Side-chain preferences of a minibinder against a rubrerythrin domain protein

The target is a rubrerythrin diiron-binding domain-containing protein, possibly just one domain of it, with this sequence: MQWASAHMIGYRIFANYWRPKLMYMVYPYWFRSQFVPIWATSTPDALELMRNSVQGERNDELFYDQLIQLAPNPEQAEVITSIRNDERGHNQMFRQMYRELTGHEVTGVSNEAPEQVTSYTAGLQKAFQGELSAVEKYRKIWFGLPYGVYKDTLYGIILDEQKHASKYNNLLLLNLAAYR

The site is formed mainly by two helical stretches and their adjoining loops, offering a mix of nonpolar surface, charged side chains and exposed backbone. The binder is a 70-residue helical miniprotein that starts as: MLYDTKKMSNEELIELLETLPIDDPNYVRAYFELKERSKDPNNPAAGLFAPDSPFYQRVAAKQAAERARR

Predicted structure:
Amino acid sequence: MQWASAHMIGYRIFANYWRPKLMYMVYPYWFRSQFVPIWATSTPDALELMRNSVQGERNDELFYDQLIQLAPNPEQAEVITSIRNDERGHNQMFRQMYRELTGHEVTGVSNEAPEQVTSYTAGLQKAFQGELSAVEKYRKIWFGLPYGVYKDTLYGIILDEQKHASKYNNLLLLNLAAYR
Amino acid sequence: MLYDTKKMSNEELIELLETLPIDDPNYVRAYFELKERSKDPNNPAAGLFAPDSPFYQRVAAKQAAERARR
Repeated sequence: MQWASAHMIGYRIFANYWRPKLMYMVYPYWFRSQFVPIWATSTPDALELMRNSVQGERNDELFYDQLIQLAPNPEQAEVITSIRNDERGHNQMFRQMYRELTGHEVTGVSNEAPEQVTSYTAGLQKAFQGELSAVEKYRKIWFGLPYGVYKDTLYGIILDEQKHASKYNNLLLLNLAAYR
Repeated sequence: MLYDTKKMSNEELIELLETLPIDDPNYVRAYFELKERSKDPNNPAAGLFAPDSPFYQRVAAKQAAERARR
């Protein structure tokens, strides 16, 4: 079979493959994990994270729609709508960057069940935490992207995620103040 | 210069993965092209990205080594 022959023929690295195994056997797994900082994110790793984020888009949309329906007034619904619209733009930018850098479209959707919003306040707290987590994930992606337009675009997206976290926190405050 | 990796053979793609740095634009395109081909059970690349594949273990080791040098 050509694949078997190909990996045997290209064994300039194959014989050395077991040497990383010896390094692995000397160091415990948690020690190796803690030595890979976020600034070491590779371009392939960044693009896999980007694809995974886009694959969650449908479930995110369902979540935002539930929050919008539960909002107590049009002013709060409009804030959440603005965040959802920003996220739609971000997913379009991610799809474009992924296509340009890999030559492939993002396909498929997350296999995770859509989240149910149990109450407006609980949904706002979950959205707030989700935006903070997105900041951390997108910082990893940023380090793996080429300099120039890709990093600049991602930087703007990271700022938007922080803006969104602040907006959700403010909505939480308004909702708690109304209960007094 | 970007290669048209969609027109390259599996063997040519593998050569790119063995010789180029992991952040090189041609490495990245070759990586995702071969990975997509491996999802088709009728492609000779099928199974190349399985966790126990000797090829995938070499790819993972190269990526880990290059990440460690950062």

All structures and binding outcomes here are computed, and none has been tested experimentally. Each candidate is made from, and compared with, the best design so far, which I call the template. Substitutions are always in the binder.

Arg29Trp appears highly detrimental to predicted binding. Arg29, on the binder's second helix, hydrogen-bonds to the backbone of target Glu100, and with tryptophan there the binder cannot be placed reliably. A rigid ring probably cannot reproduce the reach of arginine's flexible donor.

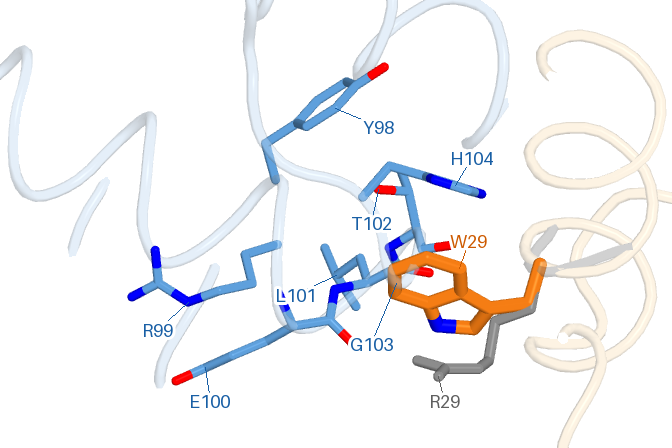
Arg29Trp laid onto the template's pose near target Glu100 and Thr102, with the old side chain gray, the new one orange and target residues blue. These views use one predicted model apiece and draw its polar contacts as dashes; the discussion ignores those that don't recur across predictions.

Gln57Val gives a candidate predicted to be about on par with the template, which stays. Gln57, on the third helix, has no stable partner on the target. Valine meets the target's Tyr27 in a shifted pose, to no evident advantage.

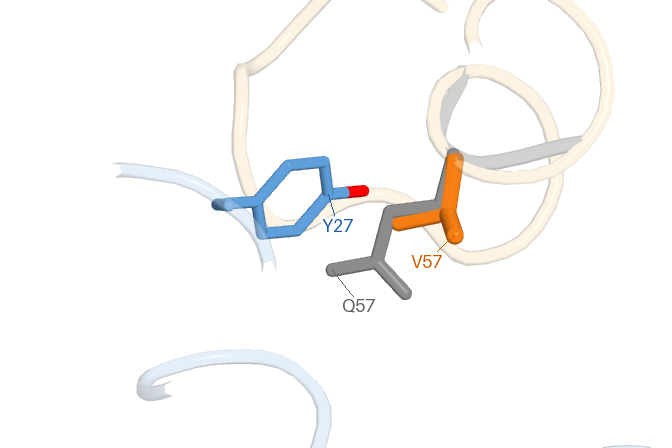
Gln57Val near target Tyr27, with the old binder laid onto the new pose.

If Asp23Leu is made, the binder is expected to bind far worse. The loop aspartate hydrogen-bonds to both backbone and side chain of target Thr43. Leucine's side chain can do neither, which may be why no convincing complex emerges.

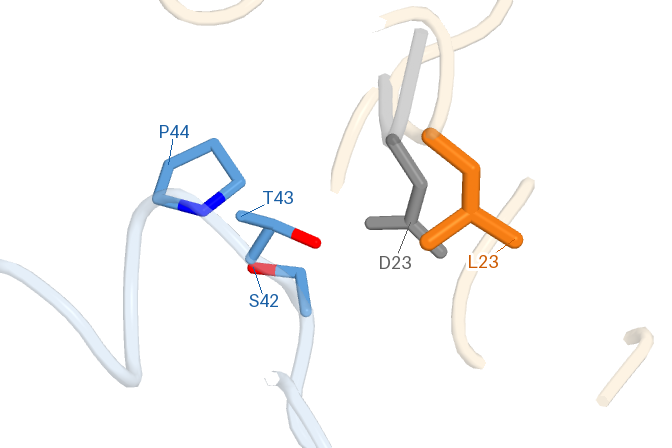
Asp23Leu laid onto the template's pose beside target Ser42, Thr43 and Pro44.

With Asp23Gly, modelled binding drops. The bonds to target Thr43 disappear and the binder moves, bringing its Gln63 against target Pro44. Since both a bulky replacement and a minimal one lose ground, the missing polar group is the likely common cause.

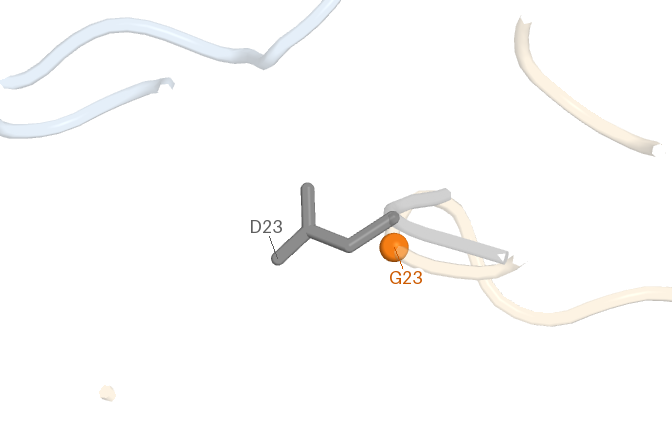
Asp23Gly, with the old binder laid onto the new pose.

The Ile22Ser candidate's affinity is estimated to be higher than the template's, so it becomes the template. Isoleucine rests on target Ser42, whereas serine only grazes Ser42, Thr43 and Pro44. The pose shifts, and binder Asp23 loses its bond to the Thr43 side chain. These contacts do not explain the gain, though a small polar residue may let the loop settle more comfortably.

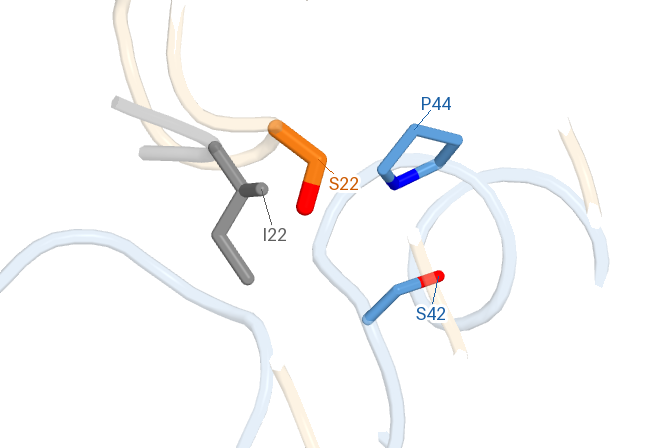
Ile22Ser beside target Ser42 and Pro44.

As for Tyr27Glu, predicted binding gets much worse. The binder's Tyr27 lies against target Pro44, while glutamate finds no lasting contact and the binder shifts. Aromatic rings pair well with proline, and a carboxylate is presumably a poor cover for that surface.

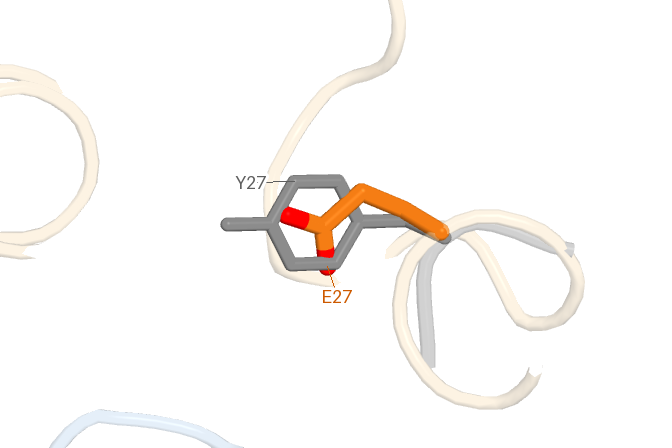
Tyr27Glu, with the old binder superimposed on the new pose.

Phe32Arg looks very damaging to computed binding. Phe32 sits centrally, against target Pro44, Leu47, Glu48, Tyr98 and Thr102, and the arginine candidate has no dependable docking arrangement. The likely cost is putting a charge into a largely nonpolar patch while removing the ring that fills it.

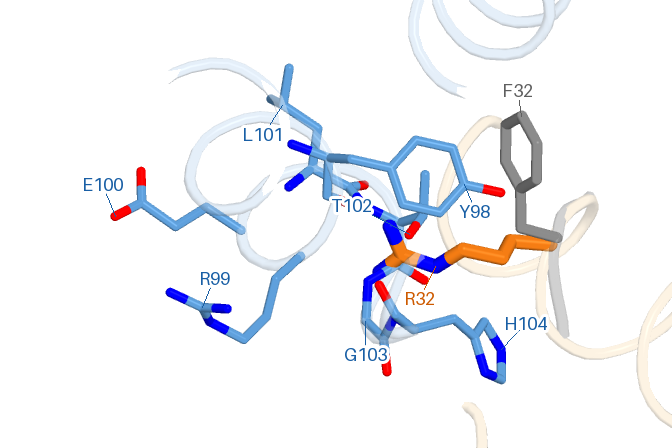
Phe32Arg laid onto the template's pose, with target Tyr98 through His104.

Lys35Glu yields a binder predicted to be tighter, and it is carried forward. Lysine forms a salt bridge with target Glu48; glutamate pairs with target Arg51 instead, and binder Tyr31 gains a hydrogen bond to Glu48. Together these seem to outweigh having the two glutamates close to each other.

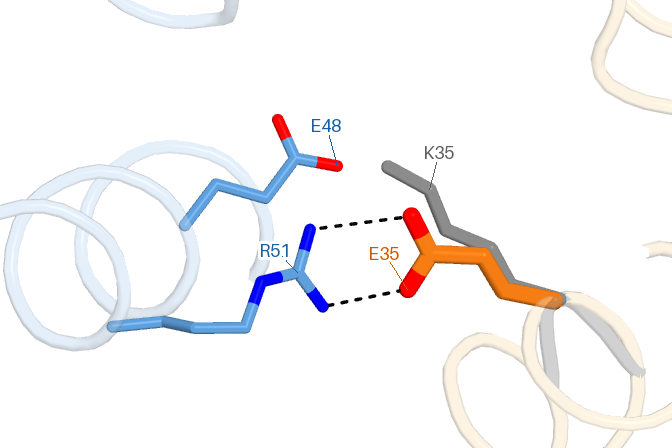
Lys35Glu with target Glu48 and Arg51, the old binder laid onto the new pose.

If Arg29Asn is introduced, binding is expected to be far weaker. Arginine's bond to the backbone of target Glu100 gives way to an uncertain placement of the whole binder. Asparagine can donate hydrogen bonds but is much shorter, so, taken with tryptophan, it suggests that this position needs both reach and suitable donor geometry.

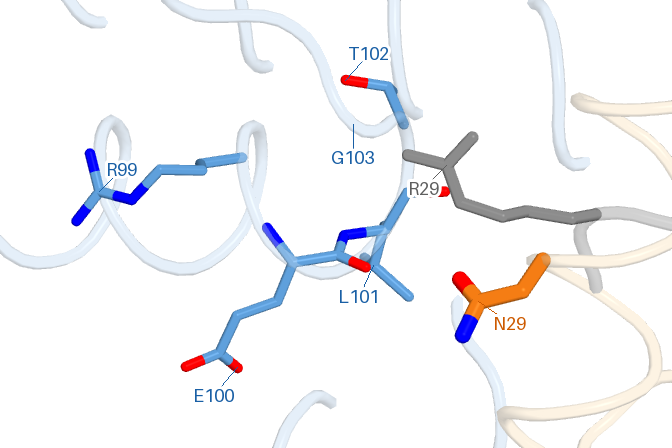
Arg29Asn with target Arg99 through Gly103.

With Arg67Ala, modelled binding rises, and this candidate becomes the template. Arg67, on the third helix, lies against target Ala40 and Thr41 and forms a salt bridge with Asp45. Alanine touches target Thr41 and Ser42, while binder Gln63 loses its hydrogen bond to Ser42. Losing polar contacts does not account for an improvement; perhaps the small side chain seats the helix better against the target loop.

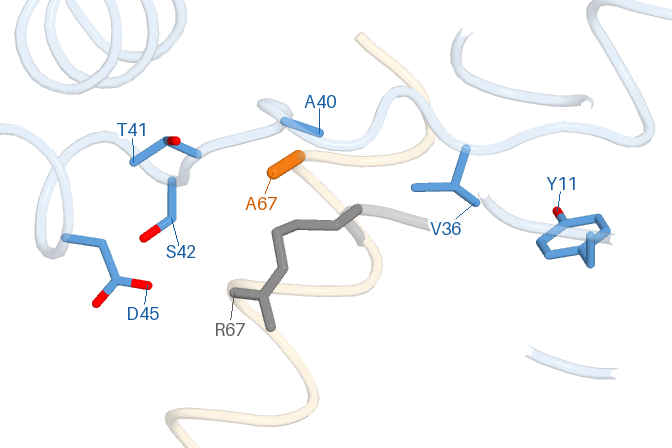
Arg67Ala among target Ala40, Thr41, Ser42 and Asp45.

The Arg70Thr candidate's estimated affinity is close to that of the template, which is retained. The terminal arginine hydrogen-bonds to the backbone of target Phe143 but also lies near the positive Lys151. Threonine merely brushes Phe143, so the lost bond and the relieved repulsion may cancel.

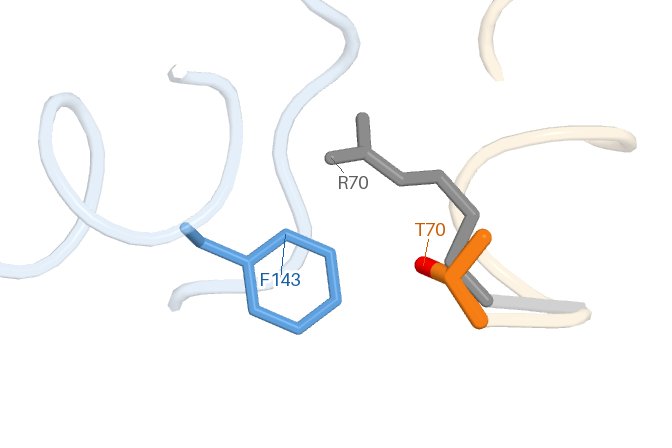
Arg70Thr near target Phe143, with the old binder laid onto the new pose.

When it comes to Val28His, predicted binding gets far worse. Valine rests against target Thr43. Histidine keeps that contact, reaches target Leu47 and Leu101, and hydrogen-bonds to the Leu101 backbone. The added contacts do not explain the loss, but burying a larger, polar ring beside leucines could cost more than it returns.

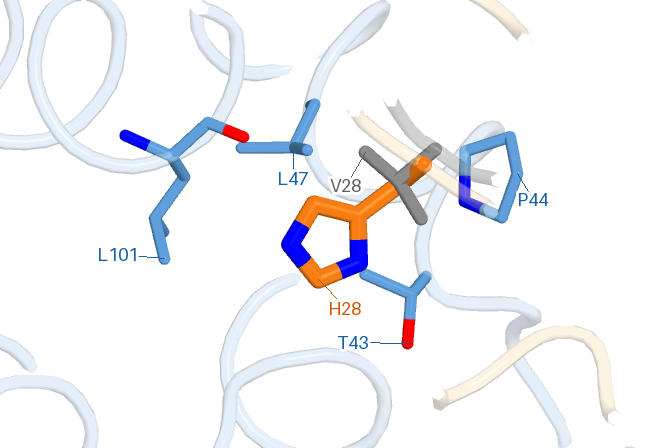
Val28His among target Thr43, Pro44, Leu47 and Leu101.

Tyr3Leu appears inconsequential for predicted binding and is not kept. Neither side chain, in the binder's N-terminal loop, engages the target consistently, which fits the neutral result.

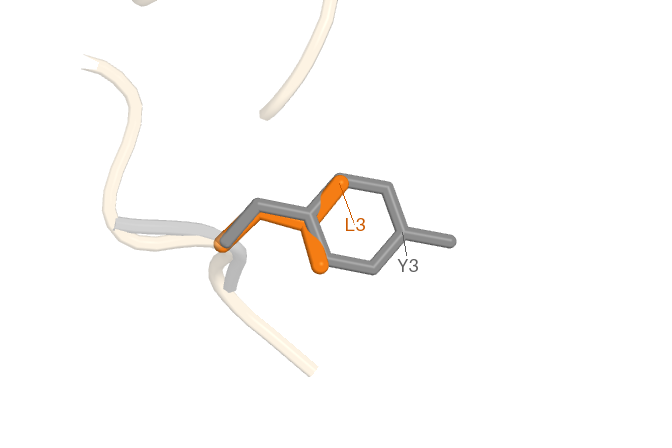
Tyr3Leu, with the old binder overlaid on the new pose.

Glu35Phe gives a binder computed to be looser than the template. Phenylalanine lies against target Arg51 but cannot form glutamate's salt bridge, and binder Arg29 loses its contact with target Thr102. Charge pairing with Arg51 seems worth more than relief from the repulsion with target Glu48.

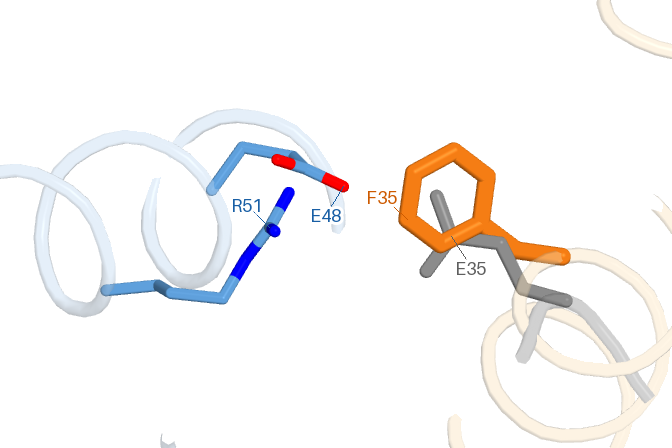
Glu35Phe beside target Glu48 and Arg51.

If Ser22Leu is made, the binder is predicted to bind much worse. Serine's light touch on target Thr43 and Pro44 is lost, and leucine makes no persistent contact in its place. Binder Gln63 regains its bond to target Ser42, while binder Arg29 comes away from target Thr102. With both isoleucine and leucine ranking below serine, this loop position seems ill suited to hydrophobic bulk.

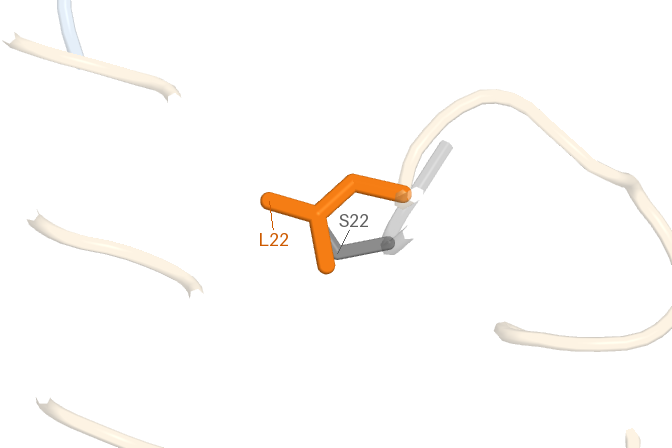
Ser22Leu, with the old binder laid onto the new pose.

With Glu33Lys, modelled binding falls sharply. Glu33, on the second helix, hydrogen-bonds to target His104. Lysine lies against that ring with only a backbone hydrogen bond, and binder Lys6 loses its bond to the backbone of target Gly103. Reversing the charge probably removes a useful acceptor and disturbs this edge of the interface.

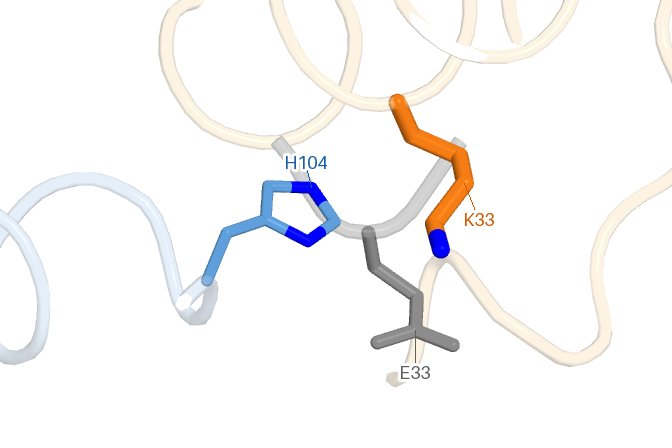
Glu33Lys beside target His104.

The best design of the series carries Ile22Ser + Lys35Glu + Arg67Ala. It is predicted to bind far better than the start, with a confidently modelled interface, and its sequence is: MLYDTKKMSNEELIELLETLPSDDPNYVRAYFELEERSKDPNNPAAGLFAPDSPFYQRVAAKQAAEAARR

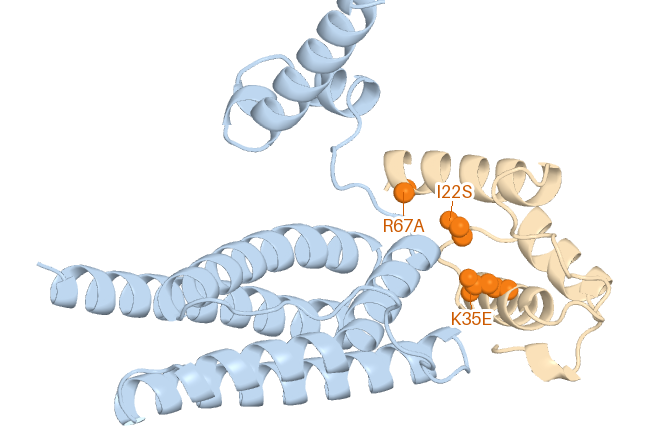
The final complex, with the target pale blue, the binder pale orange and the side chains of Ile22Ser + Lys35Glu + Arg67Ala as orange spheres.

For this target, the predictions favor an interface carried by the binder's second helix, with a nonpolar center: aromatic Phe32 against target Pro44, Leu47 and Tyr98, aromatic Tyr27 on target Pro44, and compact Val28 beside target Thr43. Around that center they favor specific polar partners, namely a long donor at 29 for the target's Glu100 backbone, glutamate at 33 for its His104, and glutamate at 35 for its Arg51.

On the flanks, facing the target's Thr41 to Pro44 stretch, the predictions prefer small residues, serine at 22 and alanine at 67. Aspartate at 23 is favored in the starting pose, although it is not among the final contacts. Binder positions 3, 57 and 70 each tolerate the one substitution tried. The changes to avoid, by these estimates, are charge or polar bulk in the center, large hydrophobic side chains at 22 and 23, loss of the arginine at 29, and replacement of the acidic side chains at 33 and 35.